# Minibinder designs against the beta sliding clamp

The target is the beta sliding clamp from Bacillota.

Target sequence: MKLIIDQKELSKGINIVQKGVSSKTTLPILSGILLKAEDNVLTLTGTDLEIGIETSIECNVIEEGSIVVTSRIFGDIIRKLSDLPVNLEVDEKGNIHISCGPSNFNILGQPSEEYPQLEKIEDLNSFQIPKDLLKNMIRQTVFATAQDETRPILTGALLEITDGKATLVALDGYRLALKNISVDFSGDVKVVIPSKTLNEVNKILEDDDSDVKIICADNHIIFKVGNTIITSRLLEGQFLNYKDIIRNEYKSKVRVKTKYIQDSIERASLLAREGKNNLIKLDISDDKLIITSNSEIGNVHEEIPIQLDGNDMEIAFNSKYILDGIKVIDSEEIVMDLVSSVNPCIIKPLEDENYTYLILPVRLA

Starting binder sequence: MSPLEKLVNAYVNGETDGREFLQFVKYFMEKRQGFEVLESELEDEDFVHFITAIFFSFFVSYLEKAEELYEEWLEER

Folding the sequences together gives this model.
Amino acid sequence: MKLIIDQKELSKGINIVQKGVSSKTTLPILSGILLKAEDNVLTLTGTDLEIGIETSIECNVIEEGSIVVTSRIFGDIIRKLSDLPVNLEVDEKGNIHISCGPSNFNILGQPSEEYPQLEKIEDLNSFQIPKDLLKNMIRQTVFATAQDETRPILTGALLEITDGKATLVALDGYRLALKNISVDFSGDVKVVIPSKTLNEVNKILEDDDSDVKIICADNHIIFKVGNTIITSRLLEGQFLNYKDIIRNEYKSKVRVKTKYIQDSIERASLLAREGKNNLIKLDISDDKLIITSNSEIGNVHEEIPIQLDGNDMEIAFNSKYILDGIKVIDSEEIVMDLVSSVNPCIIKPLEDENYTYLILPVRLA
Amino acid sequence: MSPLEKLVNAYVNGETDGREFLQFVKYFMEKRQGFEVLESELEDEDFVHFITAIFFSFFVSYLEKAEELYEEWLEER
Repeated sequence: MKLIIDQKELSKGINIVQKGVSSKTTLPILSGILLKAEDNVLTLTGTDLEIGIETSIECNVIEEGSIVVTSRIFGDIIRKLSDLPVNLEVDEKGNIHISCGPSNFNILGQPSEEYPQLEKIEDLNSFQIPKDLLKNMIRQTVFATAQDETRPILTGALLEITDGKATLVALDGYRLALKNISVDFSGDVKVVIPSKTLNEVNKILEDDDSDVKIICADNHIIFKVGNTIITSRLLEGQFLNYKDIIRNEYKSKVRVKTKYIQDSIERASLLAREGKNNLIKLDISDDKLIITSNSEIGNVHEEIPIQLDGNDMEIAFNSKYILDGIKVIDSEEIVMDLVSSVNPCIIKPLEDENYTYLILPVRLA
Repeated sequence: MSPLEKLVNAYVNGETDGREFLQFVKYFMEKRQGFEVLESELEDEDFVHFITAIFFSFFVSYLEKAEELYEEWLEER
């Protein structure tokens, strides 16, 4: 293998595929990046067997071939090189010669034959989502996935498509986030995508303006973004029926400016973090919402104006969990639907039925 | 007030030890949601809060269906 490649493009490609490389693996070859040079393209691959990331860079390929290189050292070397052409050459013994201007490195590679091949999936069940819509779906939901592996299906988000409507749902034991969008796709999809996969997709979308092509198969999903392909296994098992969880009934409906409630909860959270269970208390009356928190080091009292339809109410939340949902709402105002101090609260953007956040209260007594 | 509504009110108001209610919520989770609940998990306060919240959302929205399910549970136990 012998090639000449732009240092900035190579560094960018390494940063992308390193997201798929595991630092803790029982298969030593997976700590490396697969380099494959052919047809004037260098293809980089990183995988931990759950997620695979592949990206392609145009370059001058003098001699075709492939090699595996340790991800950390290769990435560190390339990032520290000057903005000059990088020469890569692999000898018969698997040594990798790297030259860039005055700099010369020689590092040991591994044969590529043992590197896992990523599953190729035929383009039979694909659709496209605009970059910005997918970024928002991920931003508004994936934070609500479970962190503990006790119930692995809840560590992912459910993607469901029916009648041209895509729904992404995430929940843990404390909250649920649900986002709908319209898609140009007539098929049906119901899959659970690992949150790690969606988080890596979202990072790549920040760096690329391309629309996202999604291909669903029986046990894998593929995201195509520009020259980058993300392949992920799907989680197996029955996801909860979120339609039984979402409700339309209320006894108290609060309308409030998003910035007002967000800023007040952020200030109250400073004291709640020093207290029990990150607790904040909301006292809801005709025209005001009082937010309080107490700890051994002090207390906080916030008042904000609201519009209330229905009963006065007292309810408590974990400040982190309520704030997580409000932070991702972009509307000027939100609506909070409540039934009692022990029932979940439903939060929606004002006049927007496409986002729903459900949060469990903390018991006051 | 229905027998289920009385049971729910007794639980919410702390008028019982909650054992009967949680066994019914377990039945609801397994029968309606297809979500297995272990007896040991009913000792975990956070897990109990999770499954009761799912049930409360269903109960508020689908009272008649919840009452039918409660009657089924009473017949099967």

All structures and changes in binding reported here are computed predictions, not measurements.

## Design 1: F35I and H49I

Binder loop residue F35 rests against target R151 and L240. H49, in binder helix 4, contacts target L360 and hydrogen-bonds to the backbone of P361.

The variant's affinity probably sinks far below that of the incumbent, the best design so far. No reliable pose emerges. Isoleucine cannot supply H49's side-chain hydrogen bond, but either substitution could be responsible.

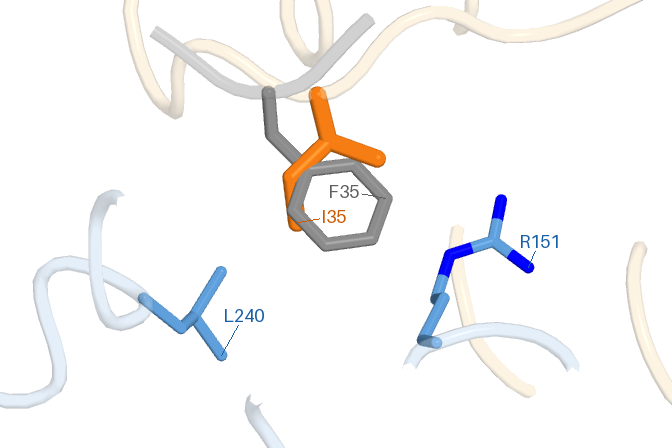
F35I near target R151 and L240, with the old side chain gray, the new one orange and target residues blue. In every panel, a dashed line is a polar contact in that particular model; the text follows the consensus of the predictions, so the two can differ.

## Design 2: Y11W and F35Q

Y11, in binder helix 1, grazes target R363, while F35 lies against target R151 and L240.

The predicted effect on binding is a large reduction from the incumbent. The complex cannot be modelled with confidence. Polar glutamine may cover L240 poorly, though the bulkier tryptophan could also contribute.

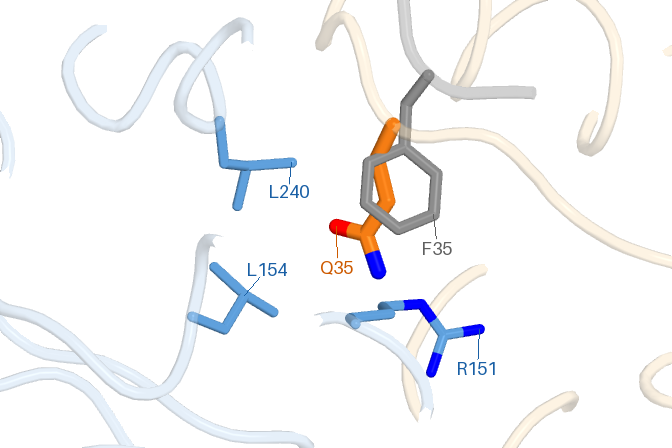
F35Q with target R151, L154 and L240.

## Design 3: S61Y

S61, in binder helix 4, hydrogen-bonds to target E249.

S61Y may render the binder less potent at binding than the incumbent. Its placement is uncertain, but a large aromatic ring plausibly fits poorly beside this target loop.

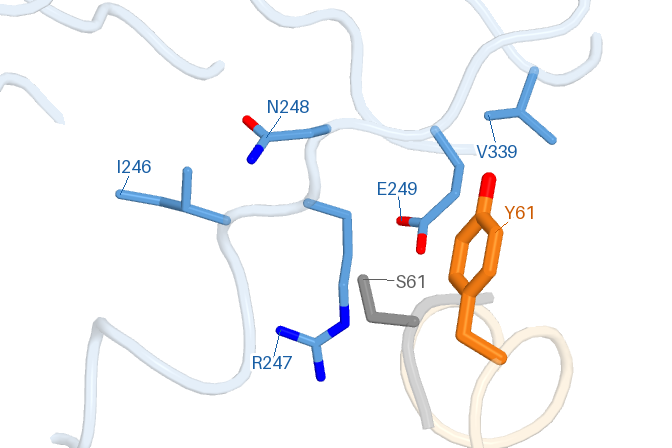
S61Y with target I246, R247, N248, E249 and V339.

## Design 4: D46I and F56E

In binder helix 4, D46 hydrogen-bonds to target Y174, and F56 brushes target V342, N343 and P344.

Summary for this pair: a predicted setback. There is no dependable pose. Losing the Y174 hydrogen bond or putting a charge beside nonpolar V342 and P344 could each be costly.

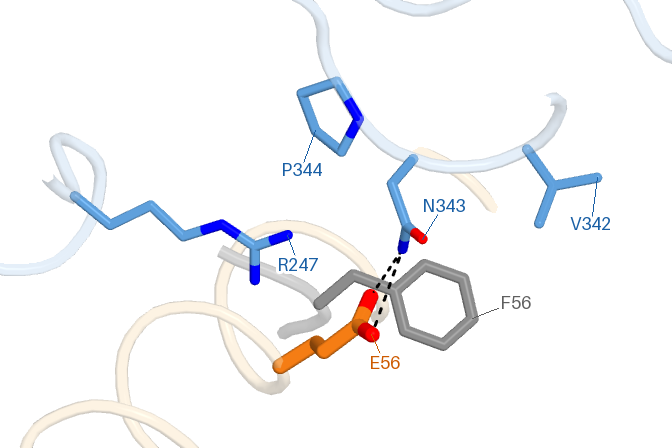
F56E with target R247, V342, N343 and P344.

## Design 5: F35L and F47M

Binder F35 and F47, the latter in helix 4, both lean on target R151, and F35 also reaches target L240.

The variant's affinity probably stays level with the incumbent, which is retained. L35 keeps both contacts, while M47 only skims R151. Position 35 apparently needs no aromatic ring to cover this patch.

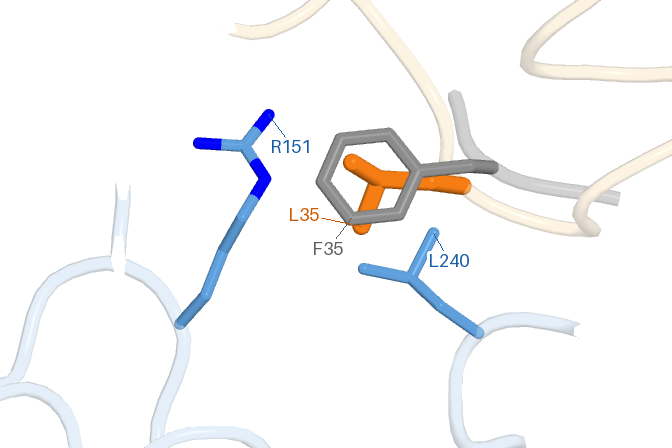
F35L with target R151 and L240.

## Design 6: F56Y

Binder F56 makes only glancing contact with target V342, N343 and P344.

The predicted effect of F56Y on binding is an improvement, and it is carried forward in the new incumbent. Y56 still only brushes V342 and N343. Elsewhere, binder V60 gains contact with target E249, and binder F50 loses target D172. Tyrosine's hydroxyl may suit a partly exposed edge, but the contacts do not clearly explain the gain.

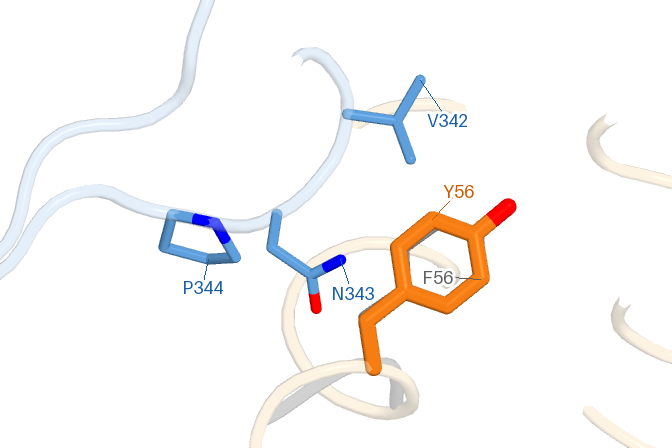
F56Y with target V342, N343 and P344.

## Design 7: G34N and S61D

Binder loop residue G34 grazes target Q238. In the incumbent, binder S61 only lightly touches target I246, R247 and E249.

These substitutions may leave the binder far less potent at binding than the incumbent. No trustworthy pose results. Asparagine could restrict a loop that relies on glycine's flexibility, and aspartate brings negative charge near E249, but their effects cannot be separated.

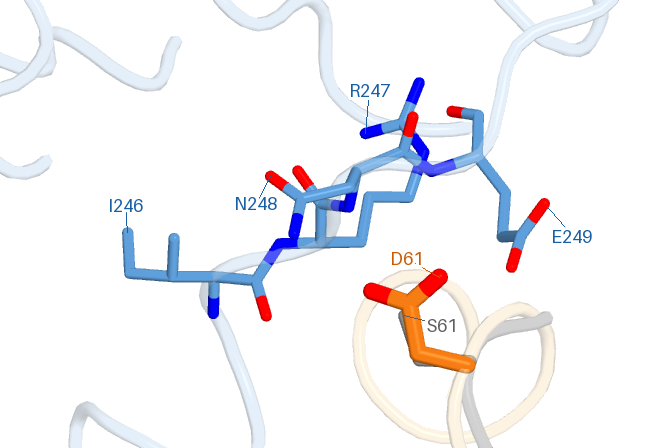
S61D laid onto the earlier design's pose, with target I246, R247, N248 and E249.

## Design 8: I54L and S61D

I54, in binder helix 4, packs against target I245, and S61 sits loosely by target I246, R247 and E249.

Summary for this pair: a large predicted setback. The binding mode is unresolved. Leucine keeps the hydrophobicity but branches differently, which might spoil the fit against I245. D61 again confounds the reading.

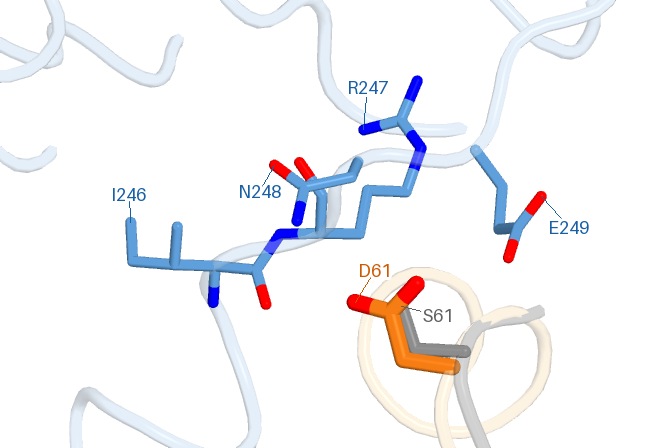
S61D laid onto the earlier design's pose, with target I246, R247, N248 and E249.

## Design 9: H49N and S61D

Binder H49 contacts target L360 and P361 and hydrogen-bonds to the P361 backbone. Binder S61 skims target I246, R247 and E249.

The variant's affinity probably falls far below the incumbent's. With no credible pose, contacts offer no explanation. Both changes lie on helix 4, so the combination may seat it poorly in this background.

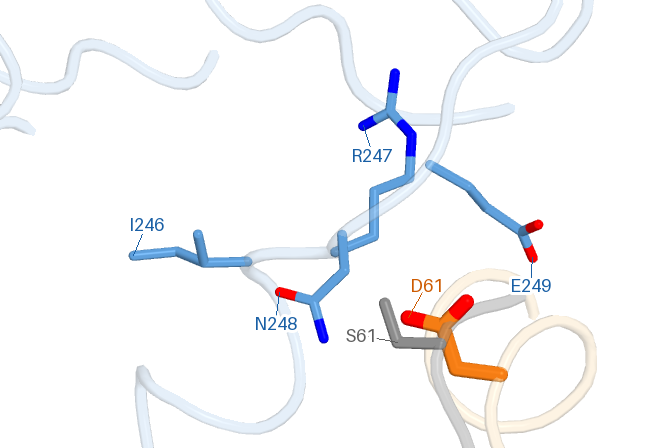
S61D with target I246, R247, N248 and E249.

## Design 10: Q33W and Y56W

Q33, in binder helix 2, lies against target L240 and N241 and hydrogen-bonds to D244 and the N241 backbone. Binder Y56 grazes target V342 and N343.

The expected effect on binding is a steep reduction from the incumbent. The binder cannot be placed reliably. Tryptophan is unlikely to reproduce glutamine's hydrogen bonds, although crowding at position 56 is also possible.

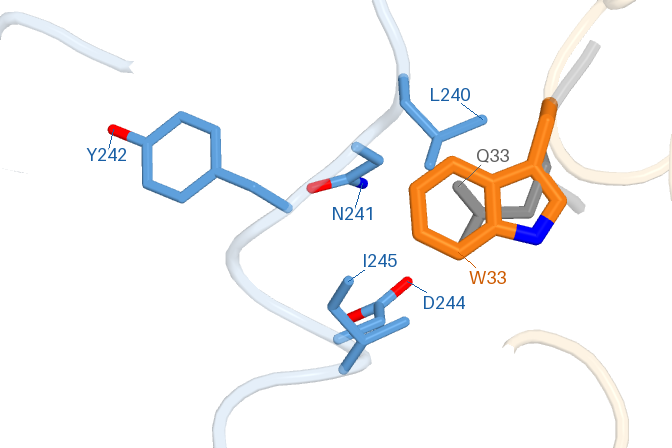
Q33W with target L240, N241, Y242, D244 and I245.

## Design 11: R32H and F35D

R32, in binder helix 2, forms a salt bridge with target D244. Binder F35 covers target R151 and L240.

The pair may make the binder much less potent at binding than the incumbent. No convincing pose appears. Shorter, mostly neutral histidine likely forfeits the salt bridge, while aspartate offers L240 little nonpolar surface.

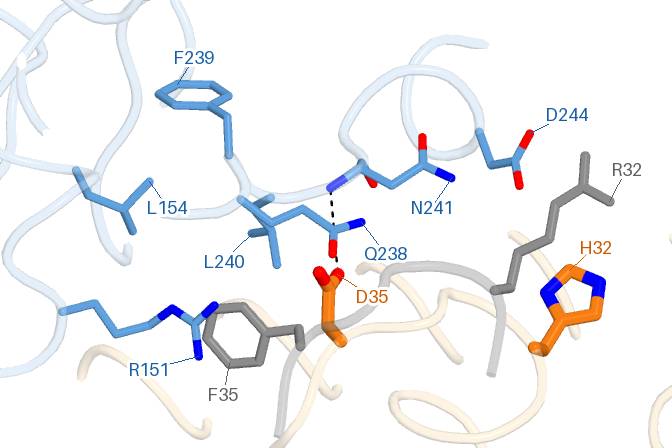
F35D and R32H with target R151, L154, Q238, F239, L240, N241 and D244.

## Design 12: Q33Y and E36Q

Binder Q33 hydrogen-bonds to target N241 and D244. Binder loop residue E36 hydrogen-bonds to target R151 through its own backbone.

Summary for this pair: a major predicted setback. The pose is again uncertain. Glutamine could keep E36's backbone bond, so suspicion falls on a second aromatic at position 33, though losing negative charge near R151 may also matter.

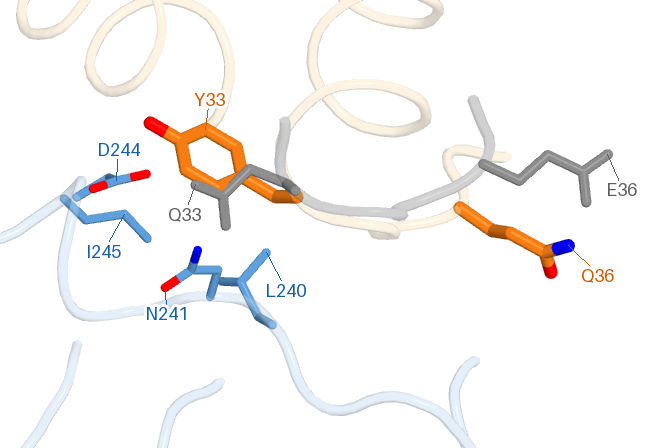
Q33Y and E36Q with target L240, N241, D244 and I245.

## Design 13: A53G and S61D

A53, in binder helix 4, sits against target P344 and L360. Binder S61 lightly touches target I246, R247 and E249.

The variant's affinity probably rises above the incumbent's, and both substitutions are carried forward. G53 barely reaches P344 and L360. D61 packs against target R247 and N248 and hydrogen-bonds to the backbones of N248 and E249, despite E249's nearby like charge.

Backbone NH groups are good partners for a carboxylate. Since S61D fares badly with three other partners, removing the methyl at position 53 may let the helix settle where those bonds can form. Neither substitution is tested alone.

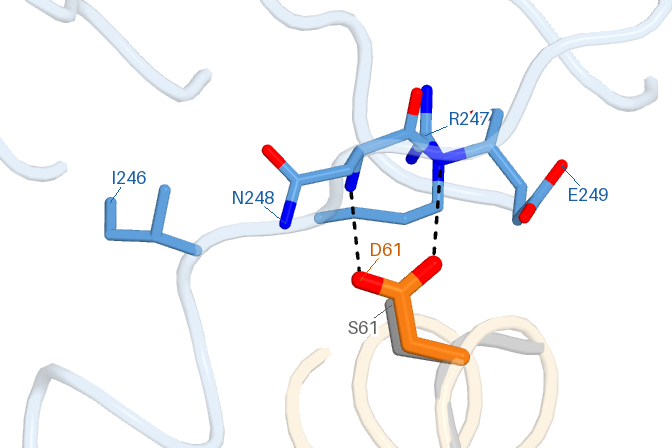
S61D with target I246, R247, N248 and E249.

## Design 14: H49N and L63K

Binder H49 contacts target L360 and hydrogen-bonds to the P361 backbone. L63, in binder helix 5, has no consistent target contact.

The predicted effect on binding is a large improvement, and this variant becomes the incumbent. N49 keeps the P361 bond but gives up L360, which binder F50 now contacts. Binder D46 gains a hydrogen bond and packing with target Y174, while binder S57 loses its packing on target I245. K63 makes no steady contact.

The smaller amide may let neighbors settle closer, though lysine could contribute indirectly. N49 and D61 also occur together in design 9, so their success seems to depend on G53, K63 or both.

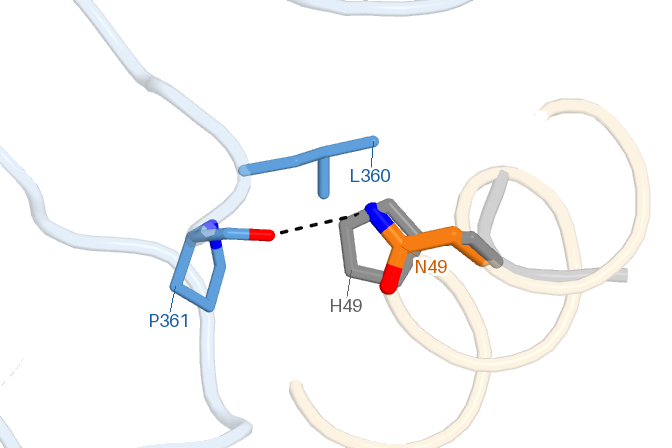
H49N with target L360 and P361.

## The best design

Design 14 is best overall, with a confidently modelled interface and far better predicted binding than the start. It carries H49N, A53G, F56Y, S61D and L63K.

Final sequence: MSPLEKLVNAYVNGETDGREFLQFVKYFMEKRQGFEVLESELEDEDFVNFITGIFYSFFVDYKEKAEELYEEWLEER

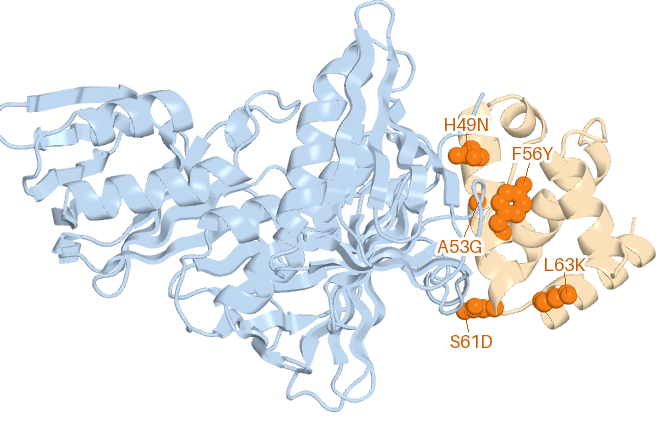
The final complex, with the target pale blue, the binder pale orange and side chains that differ from the start as orange spheres.

## What this target wants

The predictions favor a binder whose helix 4 lays nonpolar side chains on the clamp: F50 on target L171, G173 and L360, I54 on target I245, Y56 on target V342, and V60 on target V339 and R247. Compact polar groups anchor the helix, with D46 bonding to target Y174, N49 to the target P361 backbone, and D61 to the target backbone at N248 and E249. The last two are favored only in designs that also carry glycine at 53.

Outside that helix, the favored designs keep binder R32 and Q33 for target D244 and N241, and binder E41 for a salt bridge with target R151. Binder position 35 appears to need a hydrophobic side chain over target R151 and L240, with phenylalanine or leucine serving, though the isoleucine variant fares badly.

The predictions disfavor tyrosine at binder position 61. More tentatively, since these changes come in pairs, they disfavor aromatics at 33, polar residues at 35, glutamate or tryptophan at 56, and loss of hydrogen bonding at 46 or 49. A substitution that fares badly in one combination may still be favored in another.